Mutating a minibinder against allophanate hydrolase

The target was an allophanate hydrolase, possibly a single domain of it, from the Bacteroidota/Chlorobiota group.

Target sequence: MIKIVPSGDTIIILKDLKNLKSSTLTSYIEKLNFHEIEDIISLKNSVGVIFNPYKTTSNKLIKKFKSNISNKKFKNKKILKTWKIPICYDEEFGIDLNEISKNCKLDIAQIKNKHCSVTYEVDLVGFLPGFLYLGNLVKSLYTQRRDNPRTNIPKGSVGIAGNQTGIYNIESPGGWNIIGRTPIKLFDKLNNPPIYIKQGDKIIFEEITKEKFYSY

The site combined strands bearing hydrophobic residues (I41, L124, F127, Y133) and an acidic pair (E38, D39) with loops bearing R145, D147, P149 and P173. A 68-residue minibinder met the loops with its first helix and lay across the strands with its own.

Starting binder: MRLRRRFRRFLFRLEYLFPGRNSIIYVREERVVDEDGGVYIRYRVVIFVLDEDDNLVSTPSFTFLEKI

Backbone model:
Amino acid sequence: MIKIVPSGDTIIILKDLKNLKSSTLTSYIEKLNFHEIEDIISLKNSVGVIFNPYKTTSNKLIKKFKSNISNKKFKNKKILKTWKIPICYDEEFGIDLNEISKNCKLDIAQIKNKHCSVTYEVDLVGFLPGFLYLGNLVKSLYTQRRDNPRTNIPKGSVGIAGNQTGIYNIESPGGWNIIGRTPIKLFDKLNNPPIYIKQGDKIIFEEITKEKFYSY
Amino acid sequence: MRLRRRFRRFLFRLEYLFPGRNSIIYVREERVVDEDGGVYIRYRVVIFVLDEDDNLVSTPSFTFLEKI
Repeated sequence: MIKIVPSGDTIIILKDLKNLKSSTLTSYIEKLNFHEIEDIISLKNSVGVIFNPYKTTSNKLIKKFKSNISNKKFKNKKILKTWKIPICYDEEFGIDLNEISKNCKLDIAQIKNKHCSVTYEVDLVGFLPGFLYLGNLVKSLYTQRRDNPRTNIPKGSVGIAGNQTGIYNIESPGGWNIIGRTPIKLFDKLNNPPIYIKQGDKIIFEEITKEKFYSY
Repeated sequence: MRLRRRFRRFLFRLEYLFPGRNSIIYVREERVVDEDGGVYIRYRVVIFVLDEDDNLVSTPSFTFLEKI
């Protein structure tokens, strides 16, 4: 049974989804068209609902969800796309590779092979515009965030933080360990949508040389 | 595209607030005008903090303004 609980003053969490995909539940909630909801966030194992506290309370909204959801049977339906993303792991771009090599006790060839041999799932397209949160990172590459975060990470940078890998699609500050860079433009504010990659899609990284990187 | 200066500073400081945690950052921007005609971006930020099994642990939230 889906569990519905408050989190802080303006968020409710729907969890214990079992086999139900969070994106399926999100789509259903969007169709209910509740005026008090400001946004709906599909997390890996749960759905976060951000609501307007001037229009309702957590308790009222939870009751409303329970009456609309408790007997609903859901079908997971999604067309998934696989994206092949070029990545260069040269030390010019993978500026943290040597430090990761020491900490994980893997040489750089092993790091590259372990990182690019996995088909990743897009866990979320982030609201830091277009940041891609990717799941299925192998445990041998798990790496803590940097002690000294950077004020400027170049767009296209691919990083590792905790059990996550991901892509900075715009220049931003950050504390992720940077292992490479993609030369392709995945995010453009002027497009509609600004990024075509969607939650649940698959990512395969394909290694390219530095020379190929610059030929794009 | 470039992030605005106060938001960039917030993101940089955020790395010190939740060290070693898996997280997903939610941001909502609203353009607001105060009663004196000042124009601002209001940022609402929620950090979805996750454990290693991708279970939600907490949702710390922040709201702040940046004058434009």

All structures and binding outcomes here were predicted by computer, not measured. Each variant was built on and compared with the baseline, the best design up to that point. Mutations always refer to the binder.

1. I25A/R28N was predicted to bind far worse than the baseline. The backbone of I25 had hydrogen-bonded to target Y133, and R28 to the backbone of target E38. Both bonds disappeared and the binder shifted. The smaller side chains may have left the first strand poorly seated, though neither mutation was tested alone.

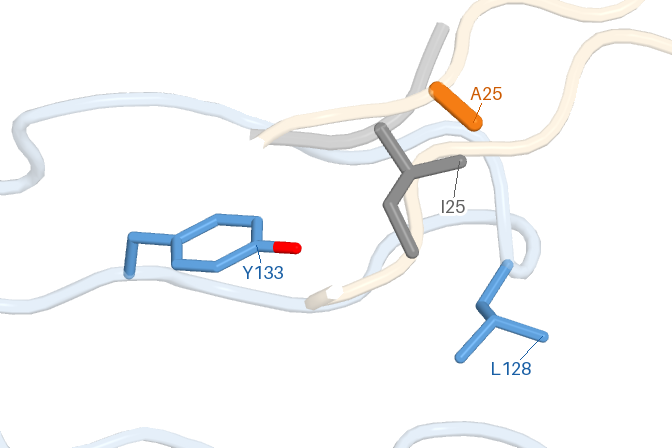
I25A near target L128 and Y133, with the old side chain gray, the new one orange and target residues blue. Throughout, dashed lines are the polar contacts of just the one model drawn; the text follows the consensus of the predictions, so the two can differ.

2. With I24D, predicted binding was severely impaired. I24 had rested against target L124 and Y133, whereas the variant could not be placed reliably. Burying a carboxylate among hydrophobic side chains costs it its water, a likely explanation.

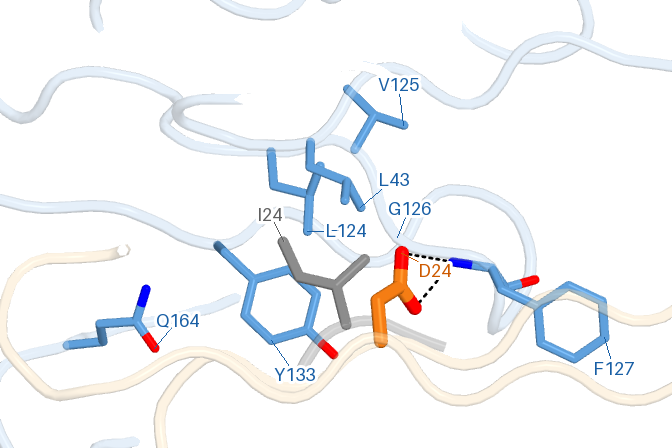
I24D among target L43, L124, F127, Y133 and Q164.

3. Modelling F7H/R8F/F48Q/D51N suggested much poorer binding, and gave no dependable arrangement. R8 had hydrogen-bonded to target N152 and the T151 backbone, which phenylalanine cannot do. F48 had covered target I41 and L43, a greasy surface probably less suited to glutamine. F7 and D51 had made only marginal contact.

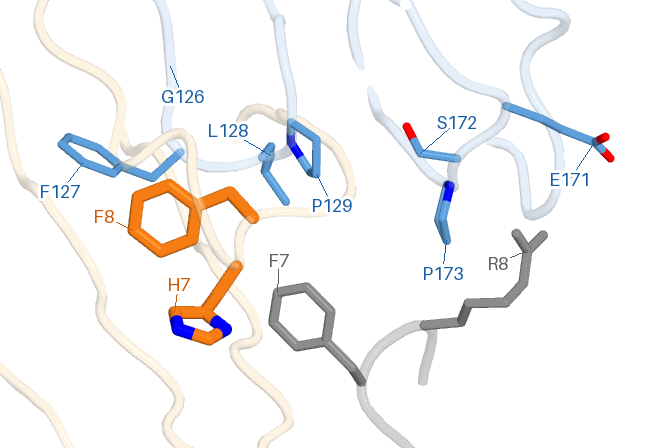
R8F and F7H, laid onto the baseline's pose, near target F127, L128, P129 and P173.

4. The verdict on Y16I/N22K/R28K/V46I was poorer predicted binding. I16 still met target P149, and I46 added target I50. However, K22 kept only one of asparagine's two hydrogen bonds to target N163, and K28 lost the bond to target E38. Three other hydrogen bonds also went, perhaps outweighing the added packing.

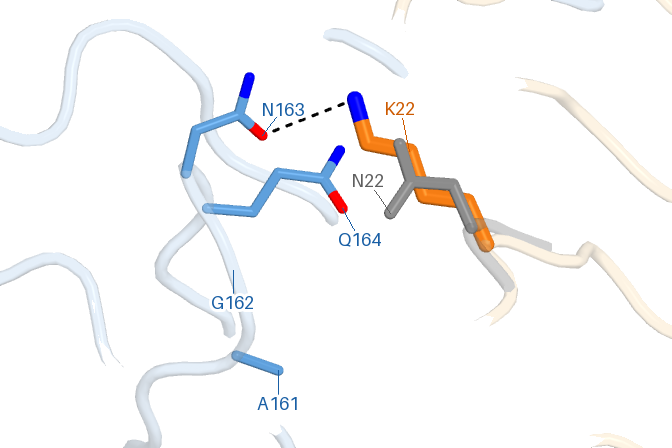
N22K beside target G162, N163 and Q164.

5. I24Q/S61T appeared a stronger binder in the model and became the baseline. Q24 preserved isoleucine's packing on target L124 and Y133 and added a hydrogen bond to target Q164. Binder R28 traded its bond to target E38 for a salt bridge with target D39. Position 61 only grazed target I11 before and after, so Q24 was the likelier contributor: unlike aspartate, it offered a longer, uncharged chain with a polar tip.

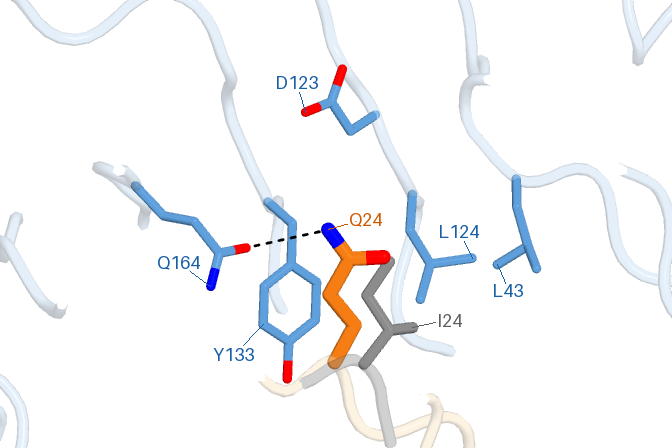
I24Q with target L124, Y133 and Q164.

6. For R8V, computed binding deteriorated. Valine still touched target P173 but lost arginine's hydrogen bonds to target T151 and N152, and binder E15 lost its bond to target G175. This single mutation suggested that position 8 needed reach and hydrogen-bond donors as well as packing.

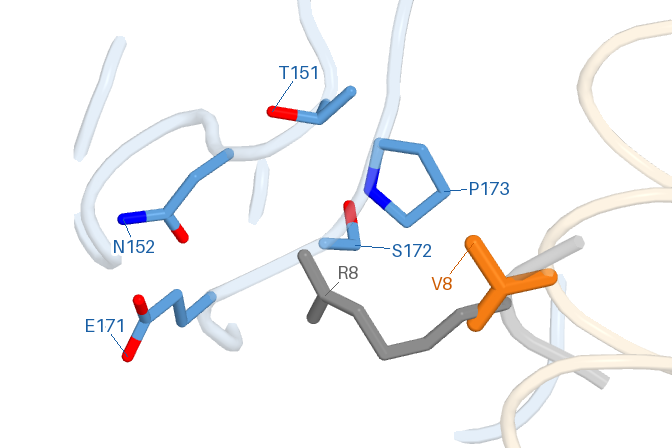
R8V near target T151, N152 and P173.

7. F12Y was predicted to bind about as well as the baseline, which was kept. Both rings lay against target P149, R150, T151 and P173, and the added hydroxyl found no hydrogen-bond partner on the target.

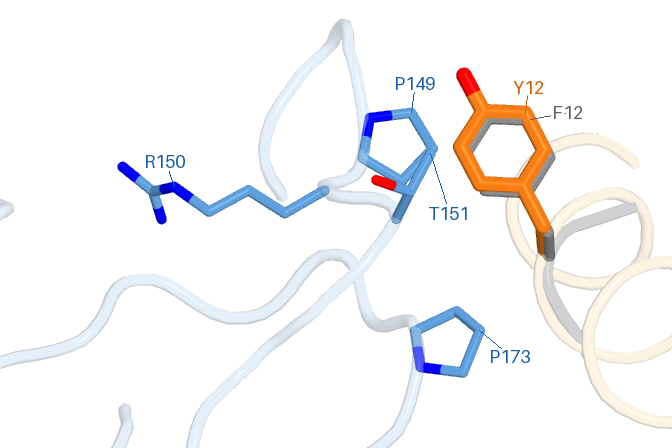
F12Y against target P149, R150, T151 and P173.

8. With R8Q/Q24W, expected binding was greatly impaired, and the model found no convincing placement. Glutamine probably lacked arginine's reach toward target T151 and N152. Tryptophan replaced the amide that had bonded to target Q164 and may have been too bulky beside target L124 and Y133.

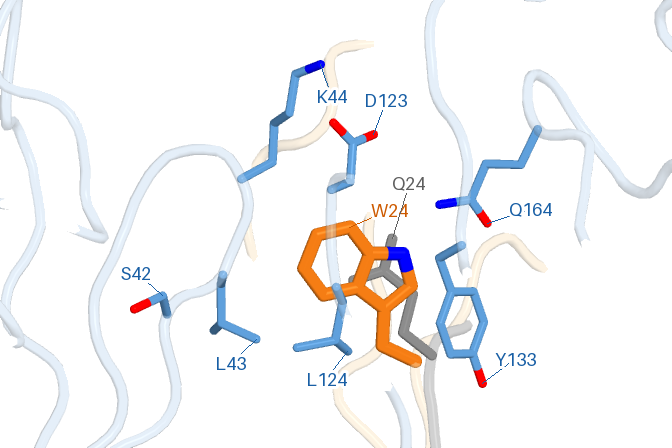
Q24W among target L43, L124, Y133 and Q164.

9. Modelling L11P/S23N pointed to far poorer binding, with the binder's position left uncertain. L11 had leaned on target P173, and S23 had hydrogen-bonded to target R145 and Q164. Proline lacks the backbone NH that a helix needs, so it may have distorted the first helix, but its effect could not be separated from that of S23N.

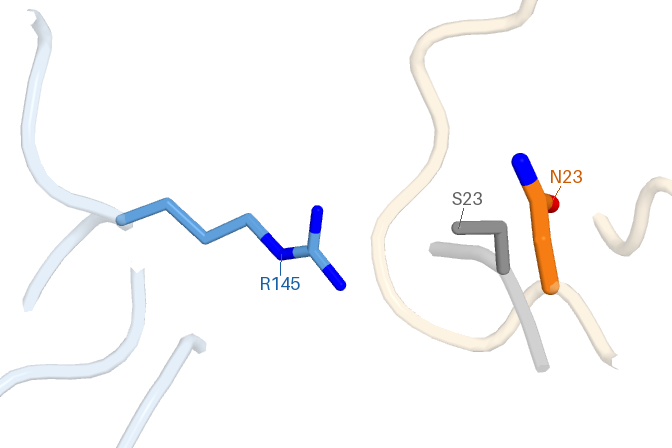
S23N beside target R145.

10. The result for F12M/N22Q/S23E/F48V was a large drop in predicted binding. M12 kept phenylalanine's partners, and Q22 still bonded to target N163. E23 lay against target R145 but formed no salt bridge and lost serine's hydrogen bonds. V48 reached only target L43, giving up I41 and L124. Positions 23 and 48 were therefore the main suspects.

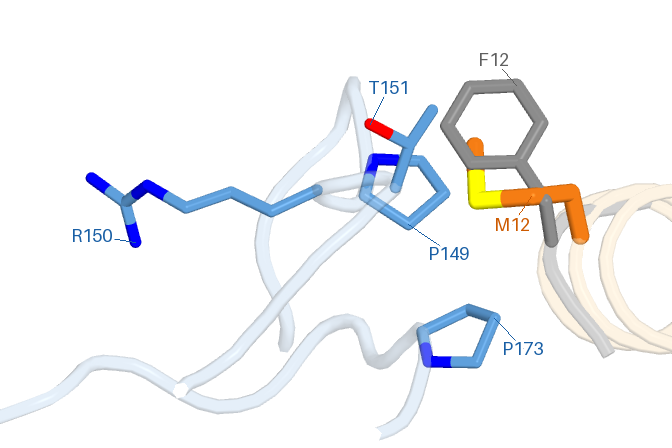
F12M against target P149, R150, T151 and P173.

11. F12L seemed no different as a binder in the model and was not adopted. Leucine gave up target R150 and T151 but retained P149 and P173. Together with F12Y, this suggested that covering the two prolines was enough, with or without an aromatic ring.

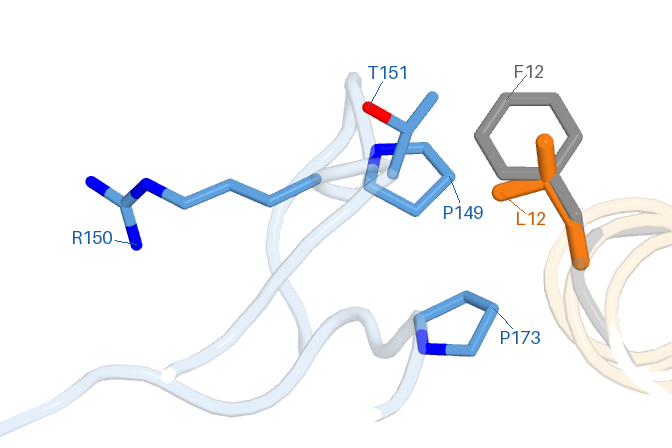
F12L near target P149, R150, T151 and P173.

12. For P19R, computed binding improved, making this variant the baseline. The loop proline had made no lasting contact. Arginine lay along target R145 and D147 and hydrogen-bonded to the D147 backbone, while binder N22, S23 and R28 also gained hydrogen bonds. The long side chain apparently reached a part of the target loop that proline could not.

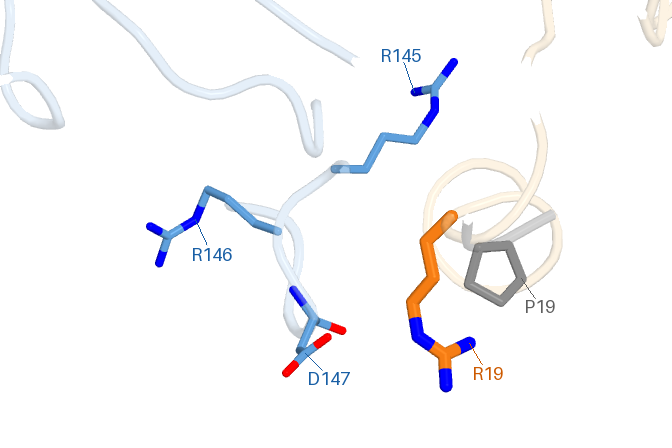
P19R alongside target R145, R146 and D147.

13. R8M/I25G/Y26H/E29L was predicted to be a much worse binder, and it sat differently on the target. M8 lost arginine's hydrogen bonds, G25 lost the backbone bond to target Y133, and H26 kept target I41 but not D39. L29 moved from target L128 to K189 and P194. As in variant 1, shrinking residue 25 accompanied a shift, possibly by loosening the strand, though again other mutations were present.

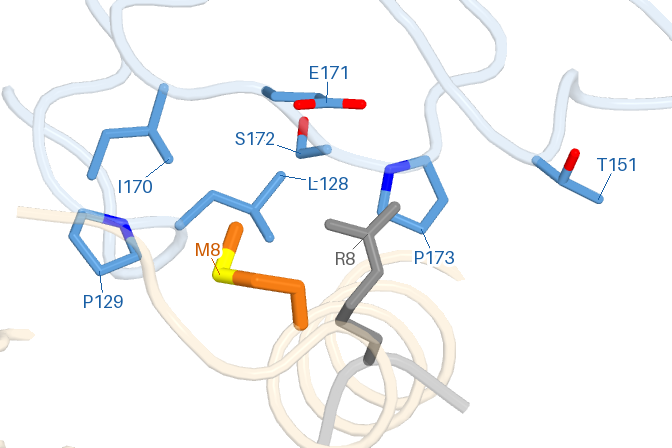
R8M near target P129, T151, S172 and P173.

14. With S23I/V46T/V49I/D54Y, predicted binding was improved, and all four mutations entered the baseline. D54 had hydrogen-bonded to target N163 but sat near the like-charged target D123. Y54 removed that pairing, packed against target K44, G135 and N163, and bonded to the backbones of target N136 and N163. I23 exchanged serine's bonds to target R145 for packing, and binder R19 gained a salt bridge with target D147. T46 only brushed target I11, where valine had packed, and position 49 stayed out of contact. Y54 offered the most plausible explanation, but was never isolated.

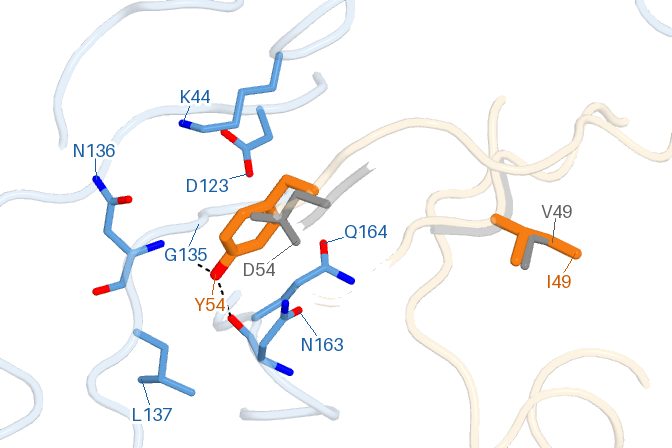
D54Y and V49I, with target K44, D123, G135, N136 and N163.

15. Modelling Y26N suggested poorer binding. Tyrosine had hydrogen-bonded to target D39 while covering target I41, L124 and F127. Asparagine retained only I41, and binder V27 and E29 came away from target L128. The ring and its hydroxyl evidently suited a spot where hydrophobic surface bordered an acid.

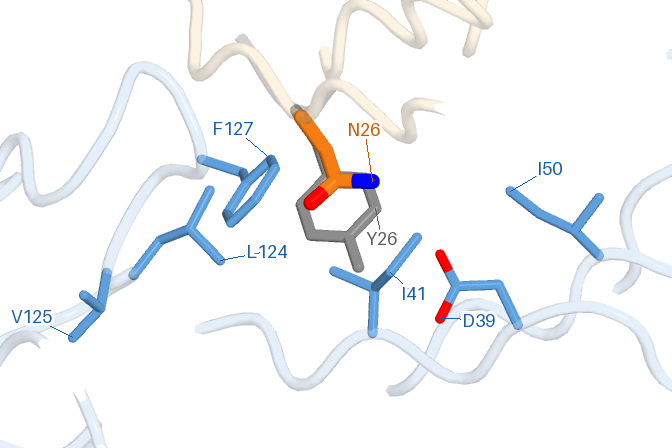
Y26N with target D39, I41, L124 and F127.

16. The outcome for L56V was essentially unchanged predicted binding, so leucine stayed. L56 had nestled against target I13 and L43, which the shorter valine scarcely reached, implying that this packing contributed little.

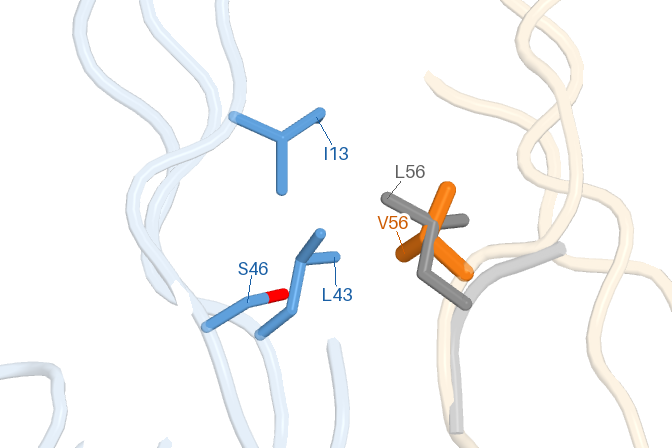
L56V near target I13, L43 and S46.

The best design was variant 14, which carried P19R/S23I/I24Q/V46T/V49I/D54Y/S61T. It was predicted to bind far better than the starting design, with a confidently modelled interface.

Final binder: MRLRRRFRRFLFRLEYLFRGRNIQIYVREERVVDEDGGVYIRYRVTIFILDEDYNLVSTPTFTFLEKI

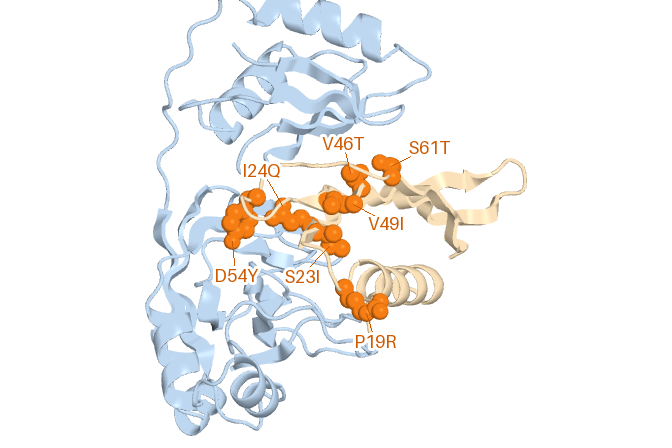
The final complex, with the target pale blue, the binder pale orange and side chains that differ from the start as orange spheres.

Overall, the predictions favored long or large side chains that both packed and hydrogen-bonded. Single mutations supported arginine at binder position 8 for target T151 and N152, arginine at 19 for the target loop around D147, and tyrosine at 26 between target D39 and the hydrophobic patch. Combined mutations pointed, less firmly, to glutamine at 24 for target L124, Y133 and Q164, tyrosine at 54 in place of an acid near target D123, and keeping binder I25, R28 and F48. Binder E15 and its salt bridge to target R145 went untested. Position 12 accepted phenylalanine, tyrosine or leucine over the target's prolines, and 56 accepted leucine or valine. The predictions disfavored aspartate at 24 and short side chains at 8 or 26, and cast doubt on tryptophan at 24, proline within the first helix and small residues at 25 or 48.